# Designing a minibinder for an HxlR-type helix-turn-helix protein

The target is an HTH hxlR-type domain-containing protein from Lactobacillaceae.

Target sequence: MVMRDLNMGTKAGLAVISDKWSALILLNLTGDYQGFMTLRESVRGIGTFKLLIKLATLTRLGLVADTSDYQYKLTLDGQYFQQVLLNLDGWGDRQLRQTTRLSLTNH

Starting binder sequence: PDAFLVELFLESDDEEDKVDFVQFMAEHLQPADRPVDTDDPEAVVRFVVDRSRELAEGHPEADEVVELARQAAEALVERRAQ

Here is the predicted structure of the unmutated complex.
Amino acid sequence: MVMRDLNMGTKAGLAVISDKWSALILLNLTGDYQGFMTLRESVRGIGTFKLLIKLATLTRLGLVADTSDYQYKLTLDGQYFQQVLLNLDGWGDRQLRQTTRLSLTNH
Amino acid sequence: PDAFLVELFLESDDEEDKVDFVQFMAEHLQPADRPVDTDDPEAVVRFVVDRSRELAEGHPEADEVVELARQAAEALVERRAQ
Repeated sequence: MVMRDLNMGTKAGLAVISDKWSALILLNLTGDYQGFMTLRESVRGIGTFKLLIKLATLTRLGLVADTSDYQYKLTLDGQYFQQVLLNLDGWGDRQLRQTTRLSLTNH
Repeated sequence: PDAFLVELFLESDDEEDKVDFVQFMAEHLQPADRPVDTDDPEAVVRFVVDRSRELAEGHPEADEVVELARQAAEALVERRAQ
């Protein structure tokens, strides 16, 4: 099959991945609720209301669940998406080690 | 009213974070049955003032919250005009 453009599912996934803050937020959540302040400390450098904006978007996408008292967790779909991010990181990490090994071998 | 959100806003000393608060209100706190015309600067500022007053209802710093939110909304509107 020849793909002439990305399908909508791929475009949606890439939009989430391409946003640094959304990816970092998803990587710092678990399937258990944690508080807003703890999450803000984990996502180093994010502004308070930037974090609220990103959490609201991720909740609307069905990746995050929230409570009225500012607790947050990954949904099942969010845990699946986190694994996609971890797999991407795993590929990149292998690529970086391969490049480093080739450099050391060629010296 | 939402004392946690209000305290976070008052705690912020960063102009960009206060502008992000206004963006958060406009995108995630407006009622579905009365959306704000984001192309009308006066409507945006009015919404921010009214919504921040609702959020800060009963808070001892409510007047300060509303004034700071107004200033942030005016800054956001001015940036969009440039």

All structures and binding outcomes here are computational predictions, not laboratory measurements.

## Aromatic contacts and the N-terminal loop

Trial 1 makes the substitution F21V in the binder's second helix, where F21 packs against target F49. Taken alone, the variant may well bind far less tightly than the starting design, which remains the current lead. No reliable binding pose emerges. Valine is smaller and less suited to helices, so it may compromise the contact, the binder's fold, or both.

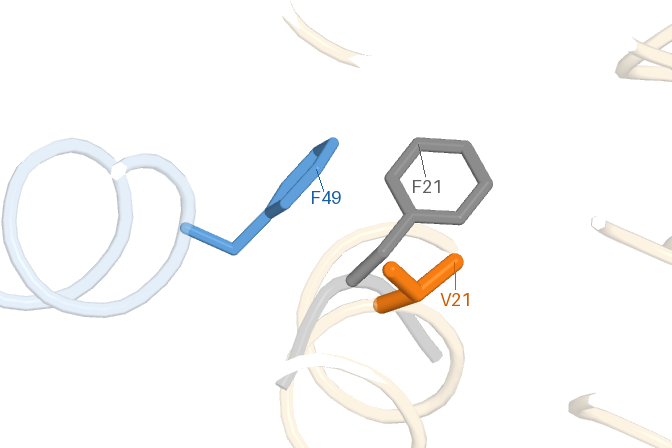
F21V beside target F49, with the old side chain in gray, the new one in orange and the target residue in blue. Dashes in these pictures mark polar contacts in a single prediction; only those that persist from model to model count as bonds in the text.

Trial 2, F24W/H28Y, alters the same helix. Binder F24 rests on target L52 and I53, while H28 touches target A56 and hydrogen-bonds to R60. Set against the current lead, the variant's predicted binding is inferior. W24 retains only target I53, Y28 retains only A56, and binder Q23 loses its contact with I53. The larger rings may fit poorly, though their effects cannot be separated.

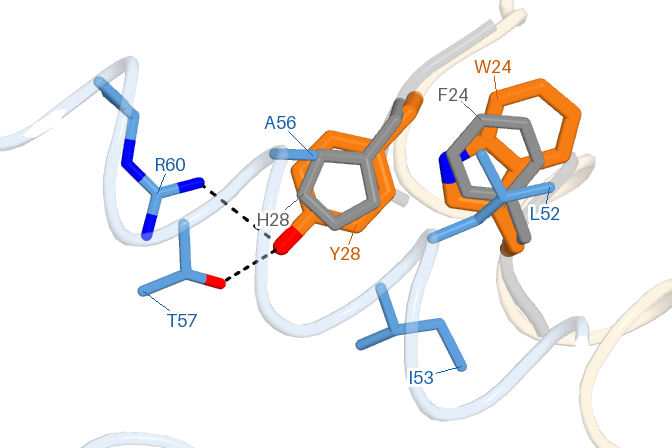
F24W/H28Y with target L52, I53, A56 and R60.

Trial 3 tests D2F in the binder's N-terminal loop, where D2 packs against target Y70 and hydrogen-bonds to it. The variant is predicted to bind less strongly than the current lead. F2 finds no lasting contact, although the backbone of binder P1 now bonds to Y70. That bond apparently cannot replace the aspartate's contribution.

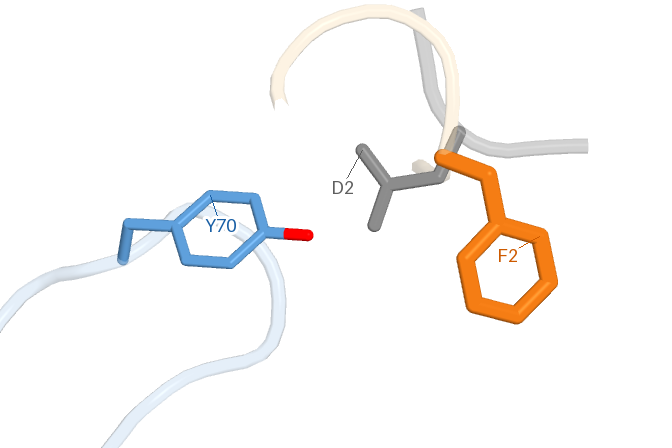
D2F beside target Y70.

## The surface around target A56 and R60

Trial 4 combines F9L/H28E. Binder F9, in the first helix, lies against target F49, and H28 meets target A56 and R60. With these substitutions, the modelled interaction is reinforced, and the variant becomes the current lead. L9 still touches F49, while E28 keeps the A56 contact and forms a salt bridge with R60. Pairing opposite charges is a plausible source of the gain, but F9L may also contribute.

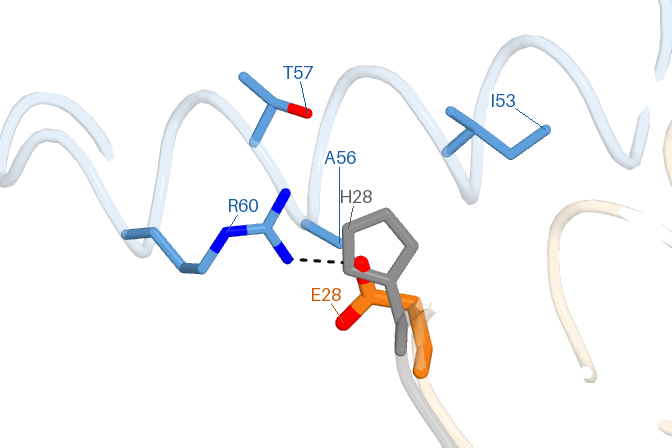
H28E with target I53, A56, T57 and R60.

Trial 5, D2E/E28K, changes the binder's partners for target Y70 and R60. The pair is predicted to leave a far weaker binder. K28 still touches target A56 but puts a positive charge near R60. E2 loses hold of Y70, which binder L5 now packs against. Repulsion probably hurts, and glutamate's extra methylene may misplace the carboxylate at position 2.

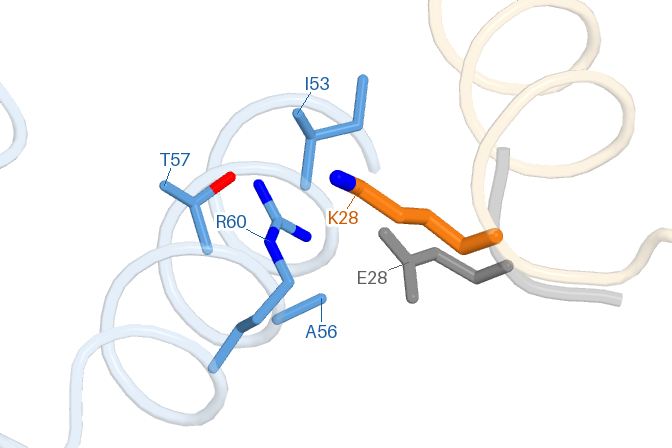
E28K with target I53, A56, T57 and R60.

## The hydrophobic patch and the scaffold behind it

Trial 6 introduces L8E/F21I. In the current lead, L8 contacts target F36, T48 and F49, and F21 also contacts F49. Owing to these substitutions, the predicted complex weakens greatly. The binder can no longer be placed with confidence. Burying a charge among aromatic rings is likely costly, and isoleucine may share valine's shortcomings at position 21.

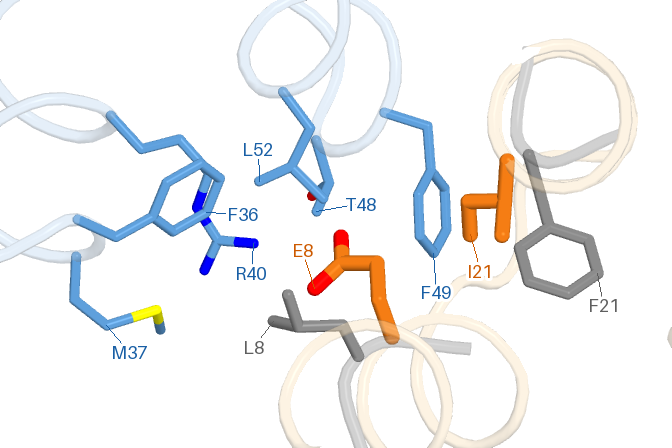
L8E/F21I laid onto the earlier design's pose, with target F36, T48 and F49 among the residues drawn.

Trial 7 makes L76F in the binder's fourth helix, where L76 has no steady contact with the target. Taken alone, this variant may well bind more tightly than the current lead, and on that prediction L76F is carried forward with F9L/H28E. F76 makes no steady target contact either, so the contacts do not explain the gain. Better packing within the binder is one possibility.

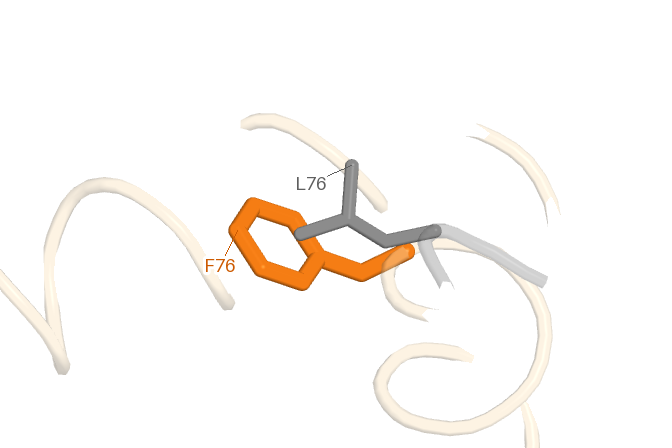
L76F, with no target residue close enough to be drawn.

## The loop beside target Y70

Trial 8 pairs D2K/A26L. Binder D2 bonds to target Y70, whereas A26, in the second helix, has no stable target partner. Compared with the current lead, the variant has inferior computed binding. Neither new side chain engages the target, and binder L9 loses target F49. The missing Y70 bond is a likely cause, although A26L is not tested separately.

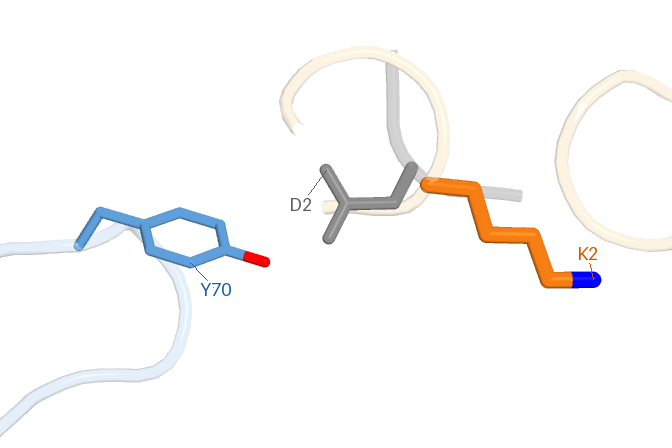
D2K beside target Y70.

Trial 9, D2A, trims the same Y70-binding aspartate to a methyl side chain. The variant is expected to bind less strongly than the current lead. A2 makes no steady contact, and binder L9 again loses target F49, while binder L5 and the P1 backbone take up contacts with Y70. Since even a small residue does worse, the aspartate's specific bond seems to matter more than the avoidance of bulk.

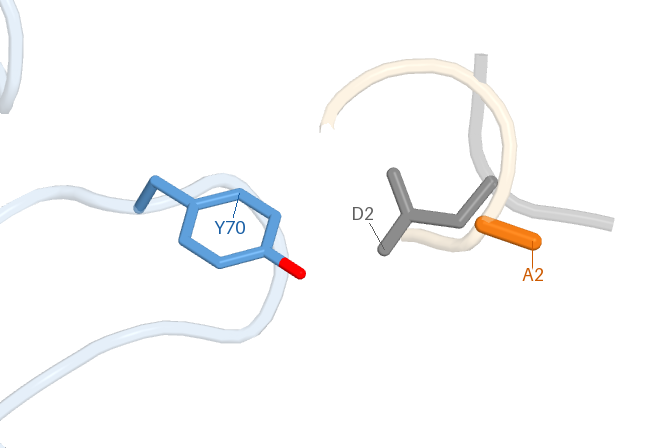
D2A beside target Y70.

## The binding faces of the first two helices

Trial 10 tests F24Y/E28T. Binder F24 sits on target L52 and I53, and E28 touches target A56 and pairs with R60. The predicted interaction is essentially undisturbed, and the current lead is kept. Y24 preserves both hydrophobic contacts, but T28 only grazes A56 and R60. Either the salt bridge is dispensable or the tyrosine offsets its loss.

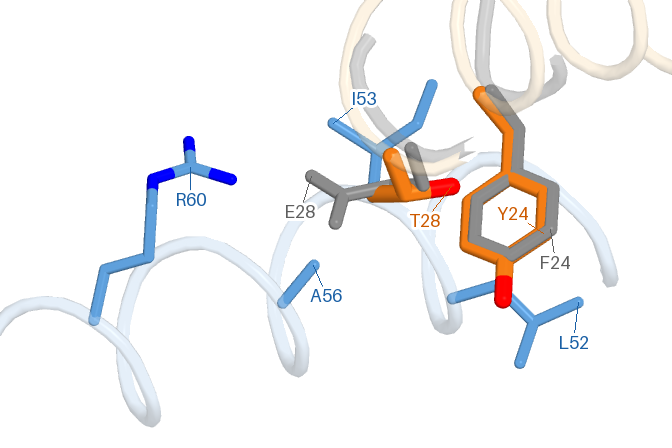
F24Y/E28T with target L52, I53, A56 and R60.

Trial 11 makes L5Q in the first helix, where L5 only brushes target F49, L52 and Y70. The substitution leaves a much weaker binder in the prediction, even though Q5 gains a hydrogen bond to Y70. Leucine may help exclude water from this hydrophobic region, and one bond may not repay the cost of burying an amide.

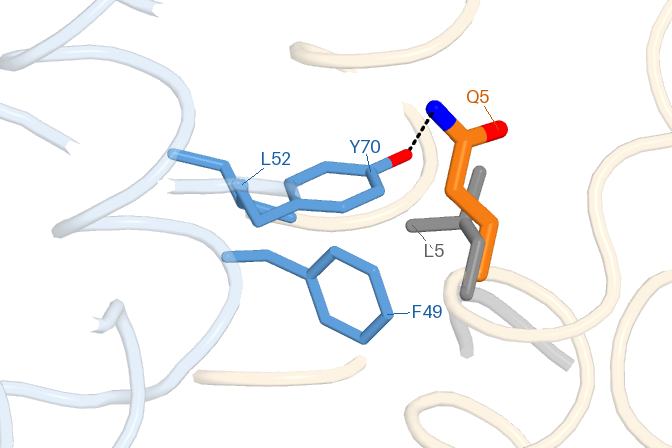
L5Q with target F49, L52 and Y70.

Trial 12, L8F, enlarges the binder residue that meets target F36, T48 and F49. Owing to L8F, the modelled complex weakens sharply. F8 keeps those partners and adds target M37 and L52, but binder D2 loses target Y70 and binder L9 loses F49. The ring probably wedges the helix out of position, gaining local contacts at the expense of others.

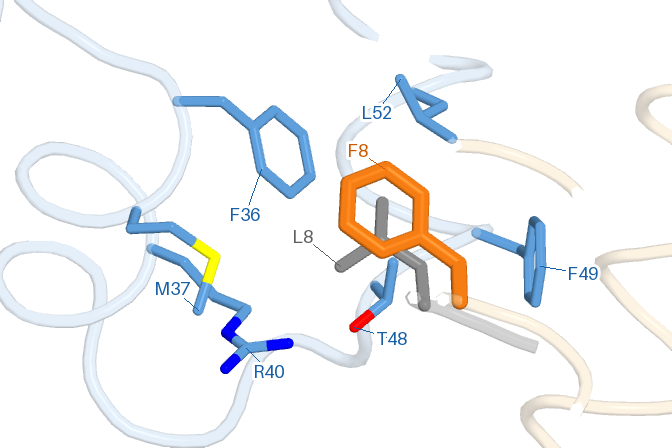
L8F with target F36, M37, T48, F49 and L52.

Trial 13 combines L5N/F21Y. Binder L5 lightly touches target F49, L52 and Y70, and F21 leans on F49. The prediction is that this variant may well bind far less tightly than the current lead. No dependable pose is available to show why. Both substitutions add polarity near F49, and both positions have already proved sensitive individually, so either could be responsible.

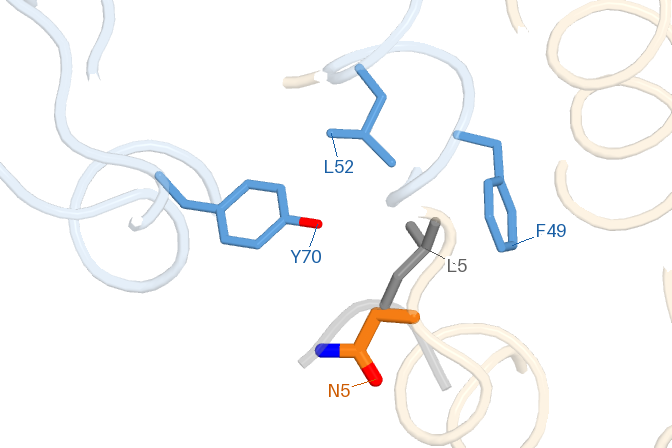
L5N with target F49, L52 and Y70.

Trial 14 makes D20V in the second helix. In the current lead, D20 packs against target F49 and forms a salt bridge with K50. Set against that design, the variant's predicted binding is inferior. V20 touches both target residues but cannot pair with the lysine's charge, which suggests that nonpolar contact is a poor exchange here.

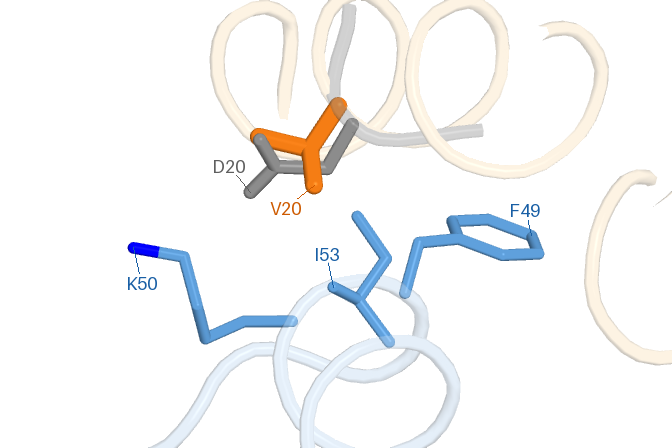
D20V with target F49, K50 and I53.

Trial 15 introduces F4L/L5Y. Binder F4 spans target F36, M37 and Y70, while L5 skims target F49, L52 and Y70. The variant is computed to bind much less strongly than the current lead. L4 keeps only Y70. Y5 packs against L52 and Y70 and bonds to the latter, as does the binder's P1 backbone, but binder D2 and L9 lose their contacts. Uncovering F36 and M37, crowding Y70, or both could account for the decline.

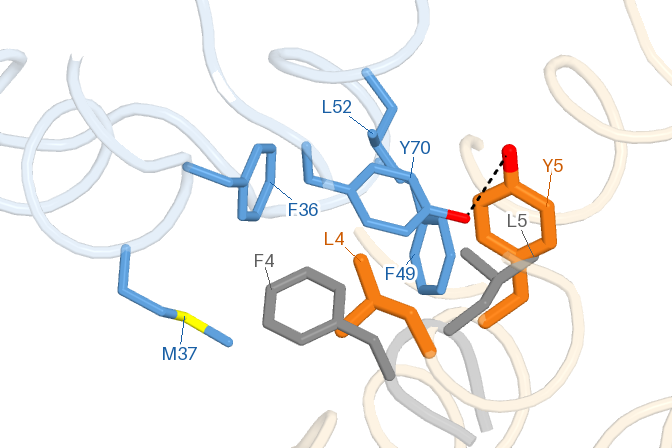
F4L/L5Y with target F36, M37, F49, L52 and Y70.

Trial 16, E27R, reverses the charge of a second-helix residue in marginal contact with target I53 and R60. The predicted interaction is about the same, and the current lead stands. R27 hydrogen-bonds to target T57 but lies near the positive R60. These effects may cancel, or this peripheral position may matter little.

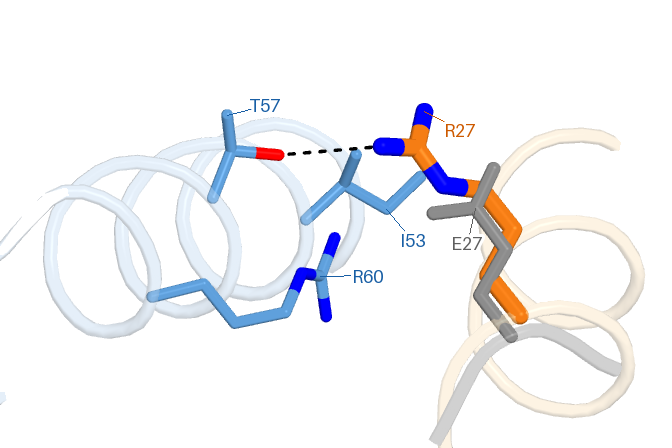
E27R with target I53, T57 and R60.

## The whole interface

The best design carries F9L/H28E/L76F and is predicted to bind far better than the starting design, with a confidently modelled interface.

Final binder sequence: PDAFLVELLLESDDEEDKVDFVQFMAEELQPADRPVDTDDPEAVVRFVVDRSRELAEGHPEADEVVELARQAAEAFVERRAQ

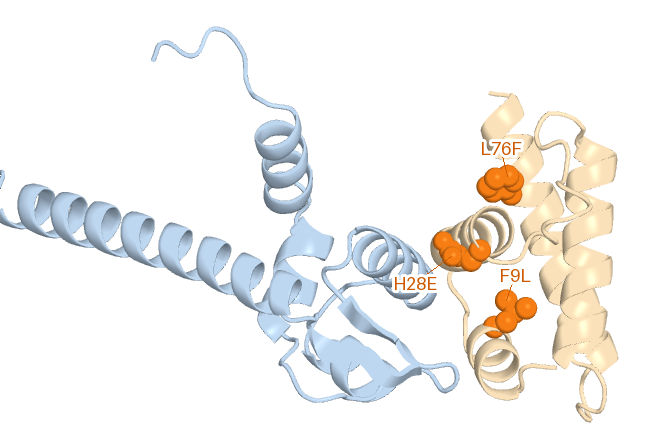
The final complex, with the target in pale blue, the binder in pale orange and the side chains changed by F9L/H28E/L76F as orange spheres.

The predictions favor a closely fitted hydrophobic center. Binder F4 and L8 cover target F36, binder L8, L9 and F21 gather around target F49, and binder F24 covers target L52 and I53. Leucine is preferred among the residues tried at binder positions 5 and 8, and phenylalanine at 21. Position 24 appears to accept tyrosine, at least alongside E28T. Away from the interface, binder F76 is favored over leucine.

Around this center, the predictions favor acidic binder residues: D2 for target Y70, D20 for target K50 and, less certainly, E28 for target R60. Binder E11 also pairs with target R40, D17 bonds to the backbone of target T48 and F49, and Q23 touches target I53, though none of these is varied.

The changes to avoid are polar or charged side chains in the hydrophobic center, extra bulk at binder position 8, replacement of binder D2, and probably a positive charge at binder position 28. A new contact is no guarantee of better predicted binding, especially when it displaces existing ones.